# Reading a minibinder interface, mutation by mutation

Our target is a polyketide cyclase from Pseudomonadota.

Target sequence: MTEYRLLTIWRIEAPLEAVYAAIHDSPRWPDWWPGVQKVELVSTGDADGVNSVLRYFLHGRLPYRMAFEVRATRIEKCVAIEGSVQGDLAGIGRWRFSRQGEVSIVEYEWHVLGTRWWMKLIAPFARPMFIRNHGIVMRQGAEGLARRLGAPLVSQENIDLMAEA

Starting minibinder: NAAAYYQLAMAIMQAQASPNPAEVYEEAFRRAREEGFDSESVRRLRSRLEELAESDPEARQFLDVLDRFEQ

Structure prediction before any mutation:
Amino acid sequence: MTEYRLLTIWRIEAPLEAVYAAIHDSPRWPDWWPGVQKVELVSTGDADGVNSVLRYFLHGRLPYRMAFEVRATRIEKCVAIEGSVQGDLAGIGRWRFSRQGEVSIVEYEWHVLGTRWWMKLIAPFARPMFIRNHGIVMRQGAEGLARRLGAPLVSQENIDLMAEA
Amino acid sequence: NAAAYYQLAMAIMQAQASPNPAEVYEEAFRRAREEGFDSESVRRLRSRLEELAESDPEARQFLDVLDRFEQ
């Protein structure tokens, strides 16, 4: 089974517009997000940015560079950014934005499957390695964003939605 | 054993960026056997790999290395 359903929650004591703007501007992620090697614009979308395609190159702790493209399917300022994923991974990514008092809440759902033969081969015993690597990259993002905004990181969580309780 | 599977997974990932994946695979199998990768584990891996190789040339390359190494 090469399917992953992962949920990340960041709580950052910073203005929601600033948090949203940093996440929306993904070509600049490498400036503050250590796990993101590069983000390239492949094609522009409509006036709202929907149907834009960007290519992401990620590097975590594993000796393989993860590369995939995301086509934006929904962009609502300070509410949501969603996209379809193709490449080394296939599926969807969903960002949700909200506030609770002085704290901005970012939720990121990552529902993907590995498309490469070797991912399918090793998945039965390498699944924990991939999940741990994802968590490291997302923690780096939370810490990097908080540092970039000069704001406290209140909490960071990574949840495997497929794990049994 | 878990250490053997870990070494094999890491080597397979490293091979994806290697100009000489066959050499990386051969070394990975050698190390996995040293860590106790037994005959039953090899048979299960081969069975799964044969399924993948039906439609993927890179999986076929890995299977060819396994075949040579087992001889």

Every structure and binding effect here is a computed estimate that only experiments could confirm.

## Around the target's W117 and W118

We begin with E58Q, in the binder's fourth helix. This mutant's predicted grip on the target is no tighter or looser than before. E58 forms a salt bridge with the target's R116, and it also hydrogen-bonds to W117 and rests against it. Glutamine keeps the interactions with the tryptophan but has no charge for the salt bridge, which suggests that the ion pair contributes little. The starting design remains our parent sequence, the best so far and the one each new mutant is built on and compared with.

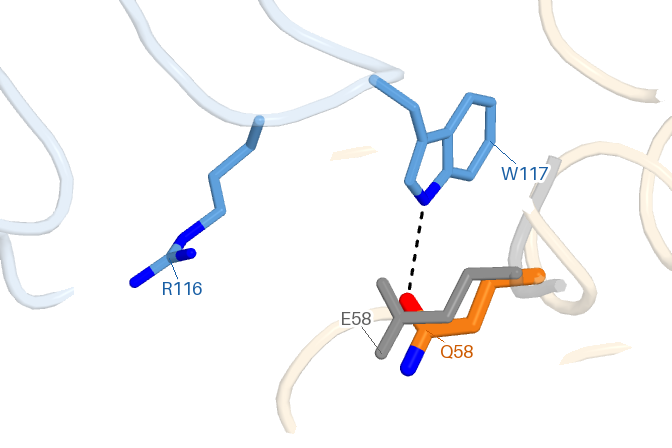
E58Q beside the target's R116 and W117, with the old side chain in gray, the new one in orange and target residues in blue. Dashes in these pictures mark polar contacts in a single prediction; the description keeps to bonds found in a majority of the models.

Now take I12V, in the binder's first helix. For binding to the target, the mutation is predicted to be harmful. I12 lies against the target's W118, and valine is just one carbon shorter, so it may not reach far enough to fill that space. We can't check that idea, because the mutant's placement on the target is too uncertain to read contacts from. We keep isoleucine.

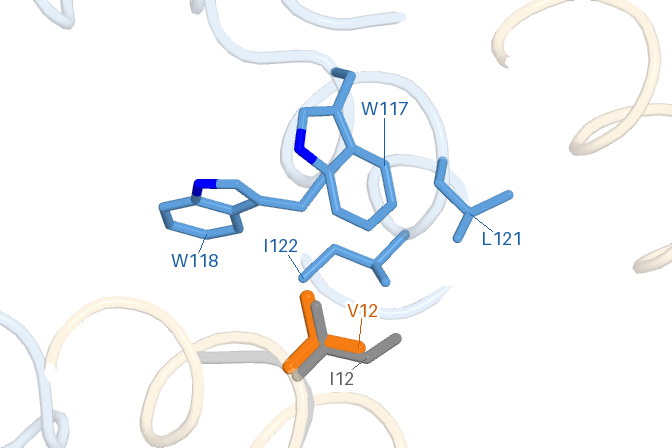
I12V with the target's W117, W118, L121 and I122.

## The target's loop from L62 to R65

Further along the first helix we have A17Q. Relative to the parent sequence, it makes a better predicted binder. Alanine has no consistent contact with the target, whereas glutamine reaches Y64 and R65 in a target loop and hydrogen-bonds to the backbone of R65. Loops often leave backbone groups free to pair with a side-chain amide. Elsewhere, the binder's M13 lets go of Y64, Q16 loses its hydrogen bond to W118, and Y25 parts from W117. The new attachment apparently outweighs those losses, and A17Q joins the parent sequence.

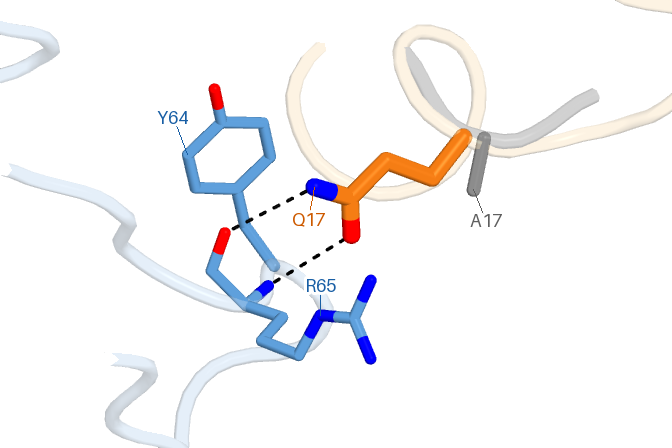
A17Q next to the target's Y64 and R65.

One turn back on that helix is Q14A. With this mutation, the binder is expected to bind more tightly. Both glutamine and alanine touch the target's P63, while the binder's A9 loses touch with M129 and its F62 with W117, so the contacts alone don't explain the gain. Perhaps a methyl group is all the proline ring needs, and alanine also favors a helix. We carry Q14A forward.

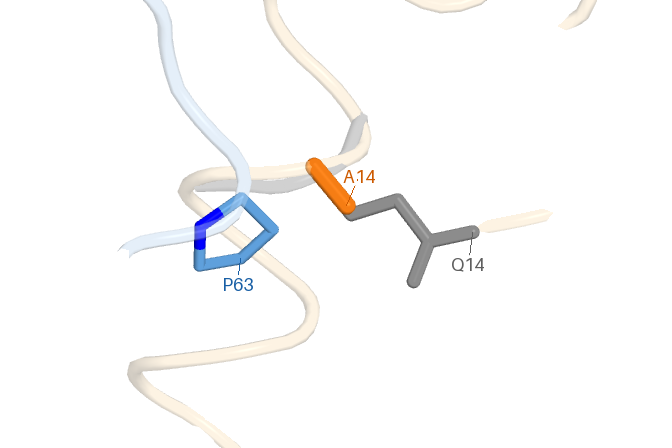
Q14A beside the target's P63.

What about A14G at the same position? The mutant's modelled grip is looser than before. Without the methyl group, the binder only grazes the target's P63. Glycine also makes a helix more flexible, so we may be paying for both a gap and a less stable backbone. Alanine stays.

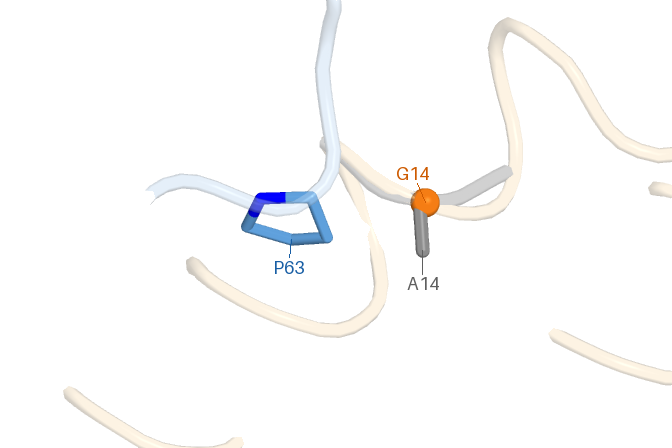
A14G beside the target's P63.

## The binder's first and fourth helices

The next mutant combines D56E, in the loop before the binder's fourth helix, with A59L, inside that helix. The pair is predicted to be very harmful to binding. Both positions touch the target's W117 before and after, and the binder's I12 shifts from I122 to W118. Two larger side chains may crowd the tryptophan, but this mutant can't tell us how much each one matters. We take neither.

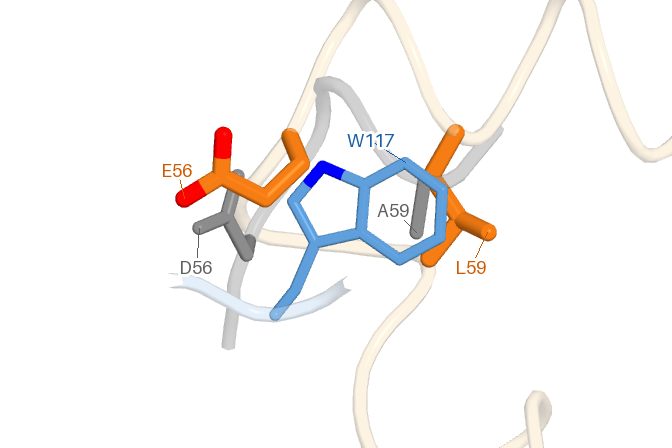
D56E and A59L around the target's W117.

Then comes Y6R, near the start of the first helix. Compared with the parent sequence, it makes a far poorer binder in the prediction. The tyrosine ring lies against the target's M129, a favorable pairing of an aromatic face with a sulfur-containing side chain. Arginine hardly reaches that methionine, and the binder's Q17 also stops resting against R65. The binder's E58 regains its salt bridge with R116 and F62 regains W117, but these evidently don't make up for it. Y6 stays.

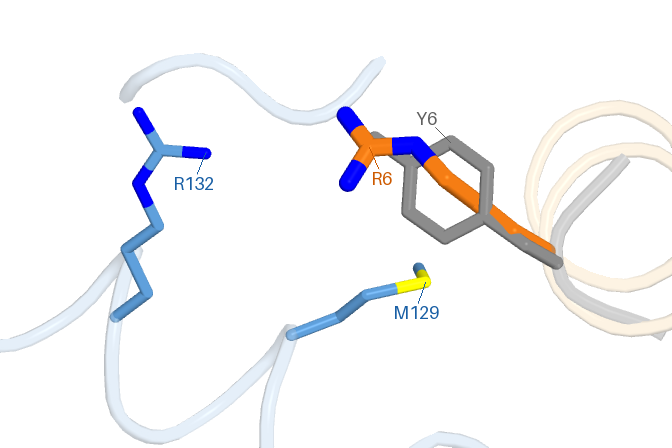
Y6R with the target's M129 and R132.

Q17A puts the original alanine back at the binder's position 17. With it, the binder is expected to bind much less tightly. The contacts with the target's Y64 and R65 disappear, along with the backbone hydrogen bond. The first helix finds other partners, with A9 touching M129, I12 touching W118 and Q16 hydrogen-bonding to W118. Still, we have now seen this swap in both directions, and both favor glutamine, so we keep it.

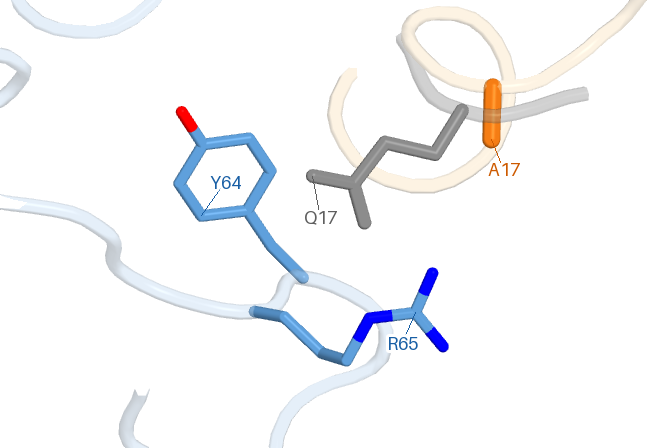
Q17A next to the target's Y64 and R65.

Back in the fourth helix, consider F62K. This mutant's predicted grip is far looser than before. The binder's F62 sits against the target's L121, one hydrophobic side chain on another, and lysine would bring a charge into that setting. No reliable bound arrangement emerges for the mutant, so we can't say where the lysine goes. The parent sequence is unchanged.

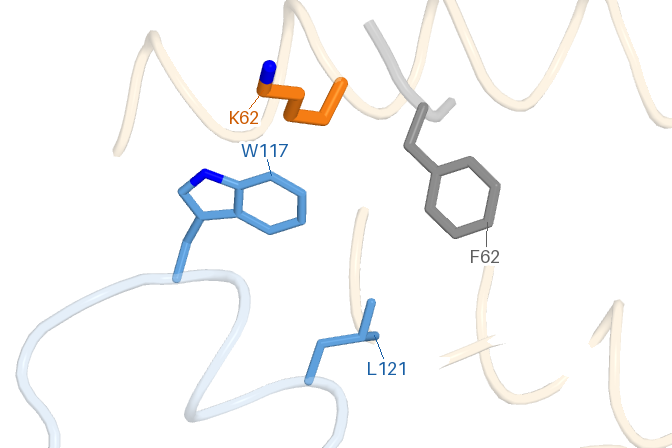
F62K, laid onto the parent sequence's pose, with the target's W117 and L121.

A turn earlier in that helix is A59V. For binding, it is computed to be very harmful. Valine touches the target's W117 just as alanine does, but the binder's F62 moves from L121 to W117, and I12 moves from I122 to W118. Remember that the mutant with leucine here also fared very badly. My reading is that this spot has room for little more than a methyl group, and that extra bulk disturbs the surrounding fit. We hold on to A59.

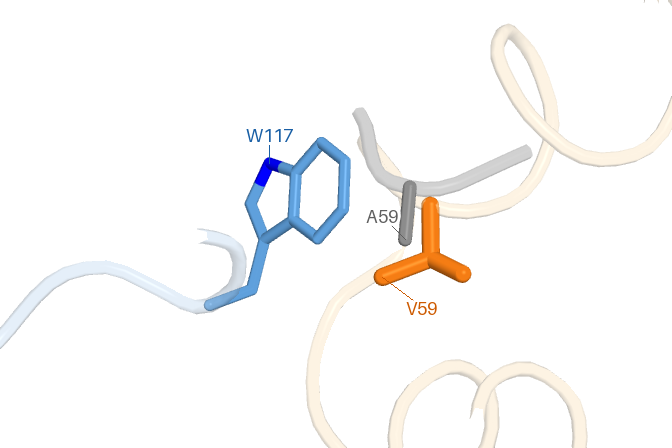
A59V against the target's W117.

## Along the target's surface from W117 to F125

Y25I takes us to the binder's second helix. Relative to the parent sequence, it gives a poorer predicted binder. In the current model, Y25 is again touching the target's W117. Isoleucine makes no lasting contact with the target, although the binder's F62 picks up that tryptophan. The shorter, branched side chain probably lacks the ring's reach, and it may also fit less well within the binder. Tyrosine stays.

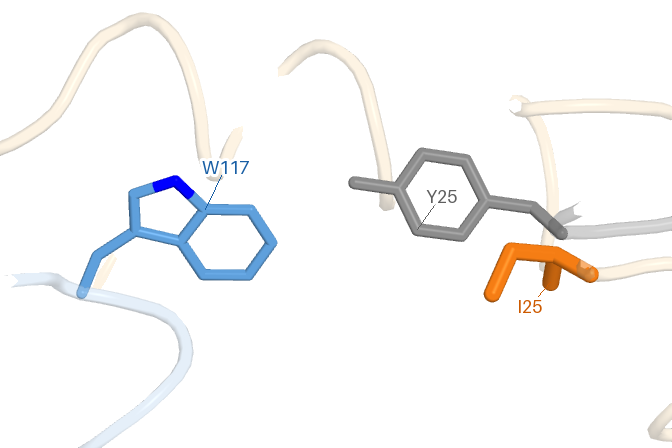
Y25I near the target's W117.

Now we pair Y5F with A14L, both in the first helix. With these mutations, the binder is expected to bind less tightly. Phenylalanine still meets the target's F125 and leucine still meets P63, but the binder's A9 loses F125 and I12 loses I122. A bulky leucine might tilt the helix away, which would fit alanine's advantage over glutamine at position 14. We can't rule out the missing tyrosine hydroxyl, though, and neither mutation is kept.

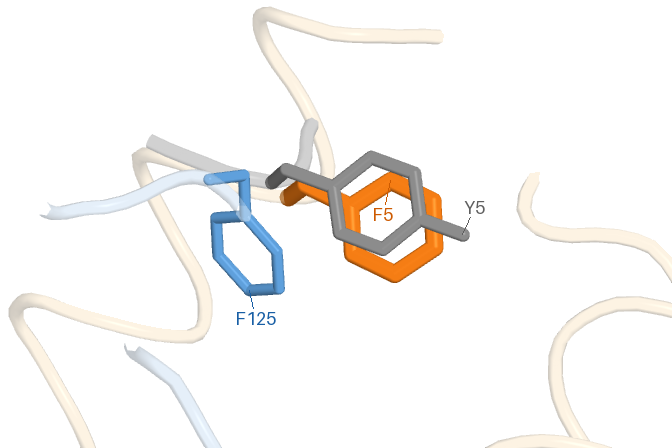
Y5F, from the Y5F and A14L mutant, beside the target's F125.

Here is D56V, in the binder's loop between the third and fourth helices. Its modelled grip on the target is looser than before. Valine touches the target's W117, as aspartate does, while the binder's nearby L52 loses contact with K120. Simply putting a more hydrophobic residue beside a tryptophan brings no predicted benefit here. Short polar side chains often support the turn into a helix, and valine may be unable to do that job. We set it aside.

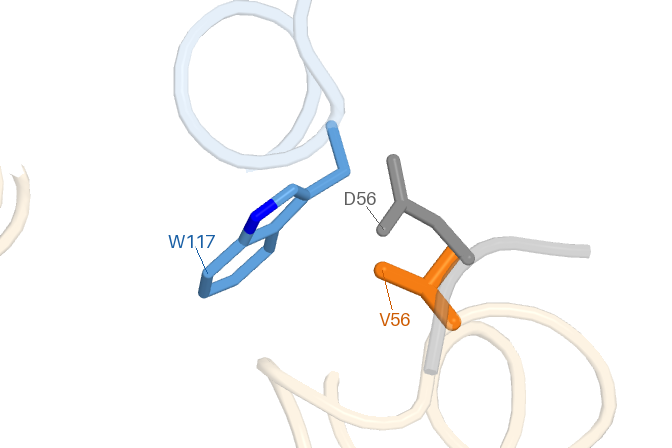
D56V beside the target's W117.

In the third helix we try L49M. For binding to the target, this is predicted to be harmful. Leucine touches the target's L121, and the longer methionine reaches W117 as well. Around it, the binder's F62 gains W117, E58 loses it, and I12 trades I122 for W118. So the extra reach seems to rearrange the neighbors without improving the overall fit. The parent sequence keeps L49.

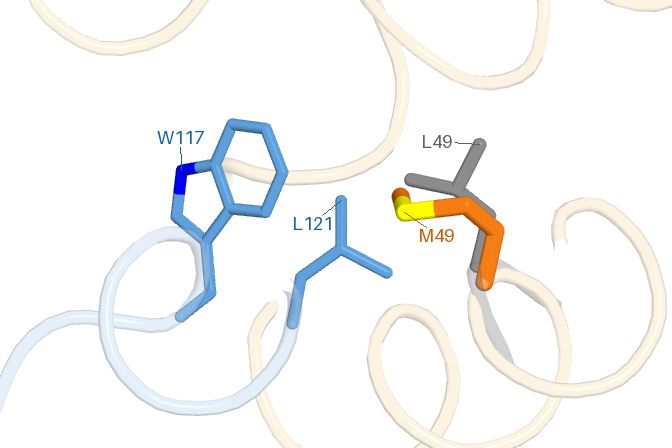
L49M with the target's W117 and L121.

We return to the fourth helix for F62E. Against the parent sequence, it makes a much poorer predicted binder. The glutamate touches the target's W117 but gives up the phenylalanine's contact with L121. The binder's A9 also loses F125, while E58 forms its salt bridge with R116. Both a positive and a negative charge have now done very badly at position 62, so the hydrophobic ring is probably what matters. F62 stays.

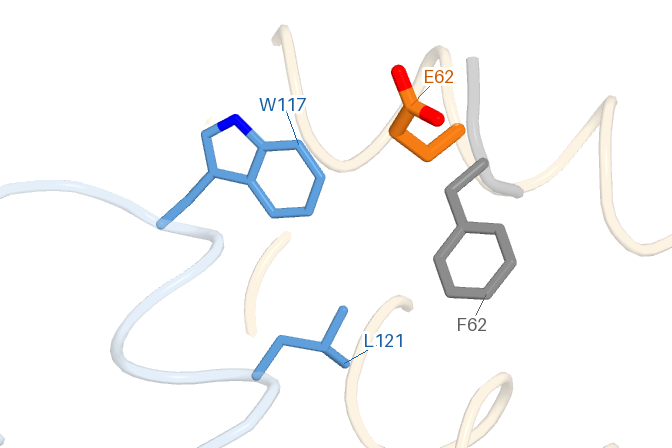
F62E with the target's W117 and L121.

The next mutant combines L49A, in the third helix, with D56N, in the loop after it. With this pair, the binder is expected to bind more tightly. Alanine only brushes the target's L121, and asparagine keeps the contact with W117. Meanwhile, the binder's F62 gains W117 and A9 gains M129. A smaller residue at 49 may let the surfaces settle together, or asparagine may suit the tryptophan by keeping aspartate's shape without its charge. Neither mutation is tested alone, so they share the credit, and both enter the parent sequence.

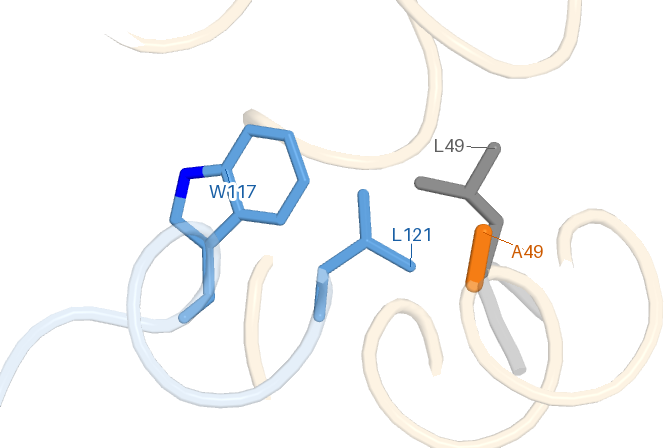
L49A, from the L49A and D56N mutant, with the target's W117 and L121.

## The rim and the binder's outer surface

Now take E58D together with E70M, both in the fourth helix. The predicted grip is about the same as before. The shorter aspartate still touches the target's W117, and position 70 has no regular contact with the target as either glutamate or methionine. Together with E58Q, this suggests that the binder's position 58 accepts several polar side chains. We leave the parent sequence as it is.

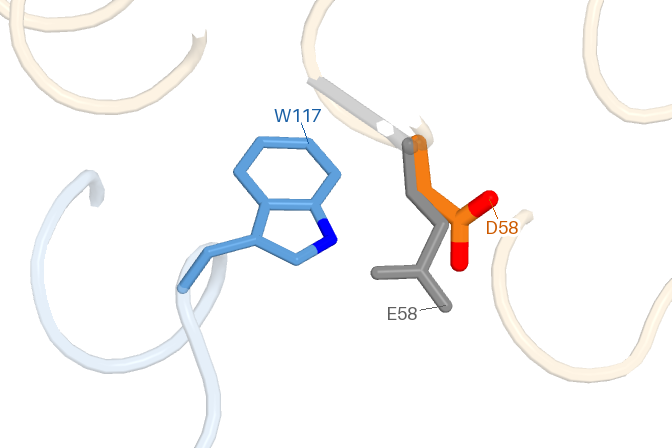
E58D, from the E58D and E70M mutant, beside the target's W117.

Next are Y5W, in the first helix, and S47R, in the third. For binding, the pair is computed to be inconsequential. Tryptophan lies against the target's F125 much as tyrosine does, and neither serine nor arginine at 47 reliably engages the target. There appears to be room for a larger ring at position 5, with no sign of a reward for it. Neither mutation is carried forward.

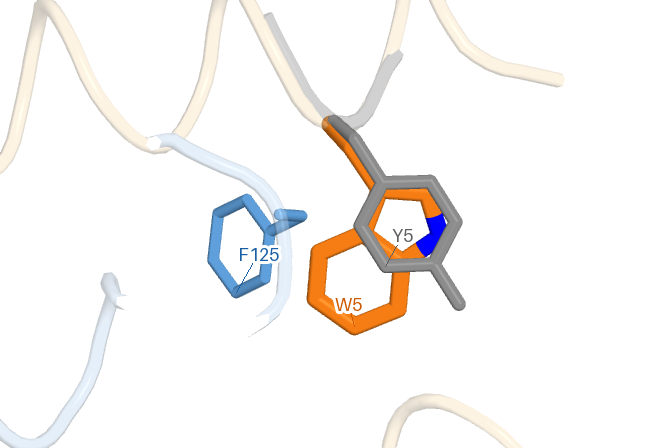
Y5W, from the Y5W and S47R mutant, beside the target's F125.

Then we have Q7E, in the first helix. Relative to the parent sequence, it makes an equivalent binder in the prediction. Neither side chain keeps up any contact with the target, so the added negative charge presumably faces solvent. We keep Q7.

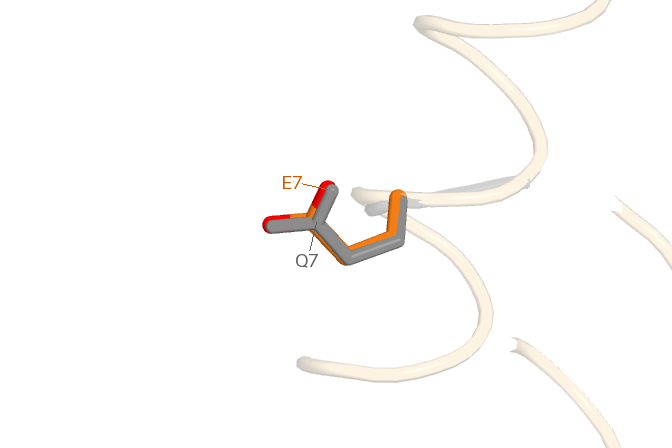
Q7E on the binder, with no target residue close enough to be drawn.

## What this target wants from a binder

Our best design carries Q14A, A17Q, L49A and D56N. It is predicted to bind far better than the starting design, and its interface is modelled with confidence.

Final minibinder: NAAAYYQLAMAIMAAQQSPNPAEVYEEAFRRAREEGFDSESVRRLRSRAEELAESNPEARQFLDVLDRFEQ

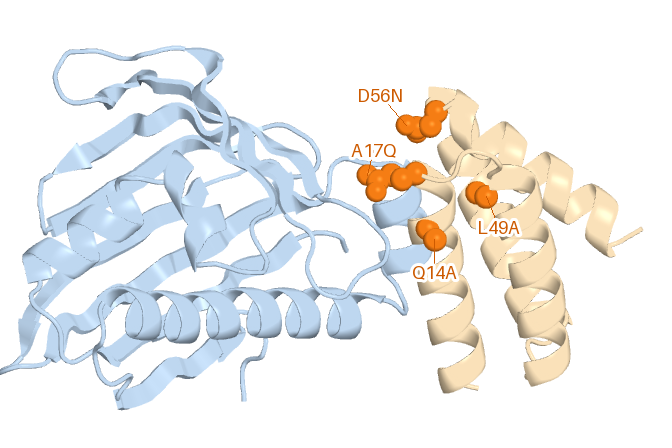
The final complex, with the target in pale blue, the binder in pale orange and the side chains that differ from the start as orange spheres.

The predictions favor a largely hydrophobic, closely fitted interface. On the binder's first helix, that means an aromatic ring at 5 against the target's F125, tyrosine at 6 against M129 and isoleucine at 12 by I122. The binder's A9, M10 and M13 fill in this surface, with M13 reaching both the target's loop and its helices, although none of them is mutated here. Toward that loop, the models prefer alanine at 14 against P63, and glutamine at 17 to lie along Y64 and hydrogen-bond to the backbone of R65.

Around the target's W117 and L121, they favor phenylalanine at the binder's position 62, alanine at 59 and tyrosine at 25, with alanine at 49 and asparagine at 56 supported as a pair. The binder's L45, R48 and L52, also unmutated, help cover L121. Position 58 looks tolerant of different polar residues, and its salt bridge appears dispensable. Positions 7, 47 and 70 show little effect in the mutants we have seen.

Finally, the predictions argue against a charge in place of the ring at 6 or 62, against extra bulk at 59, and against methionine at 49 or valine at 56. They also discourage trimming position 12 to valine, 14 to glycine or 17 to alanine.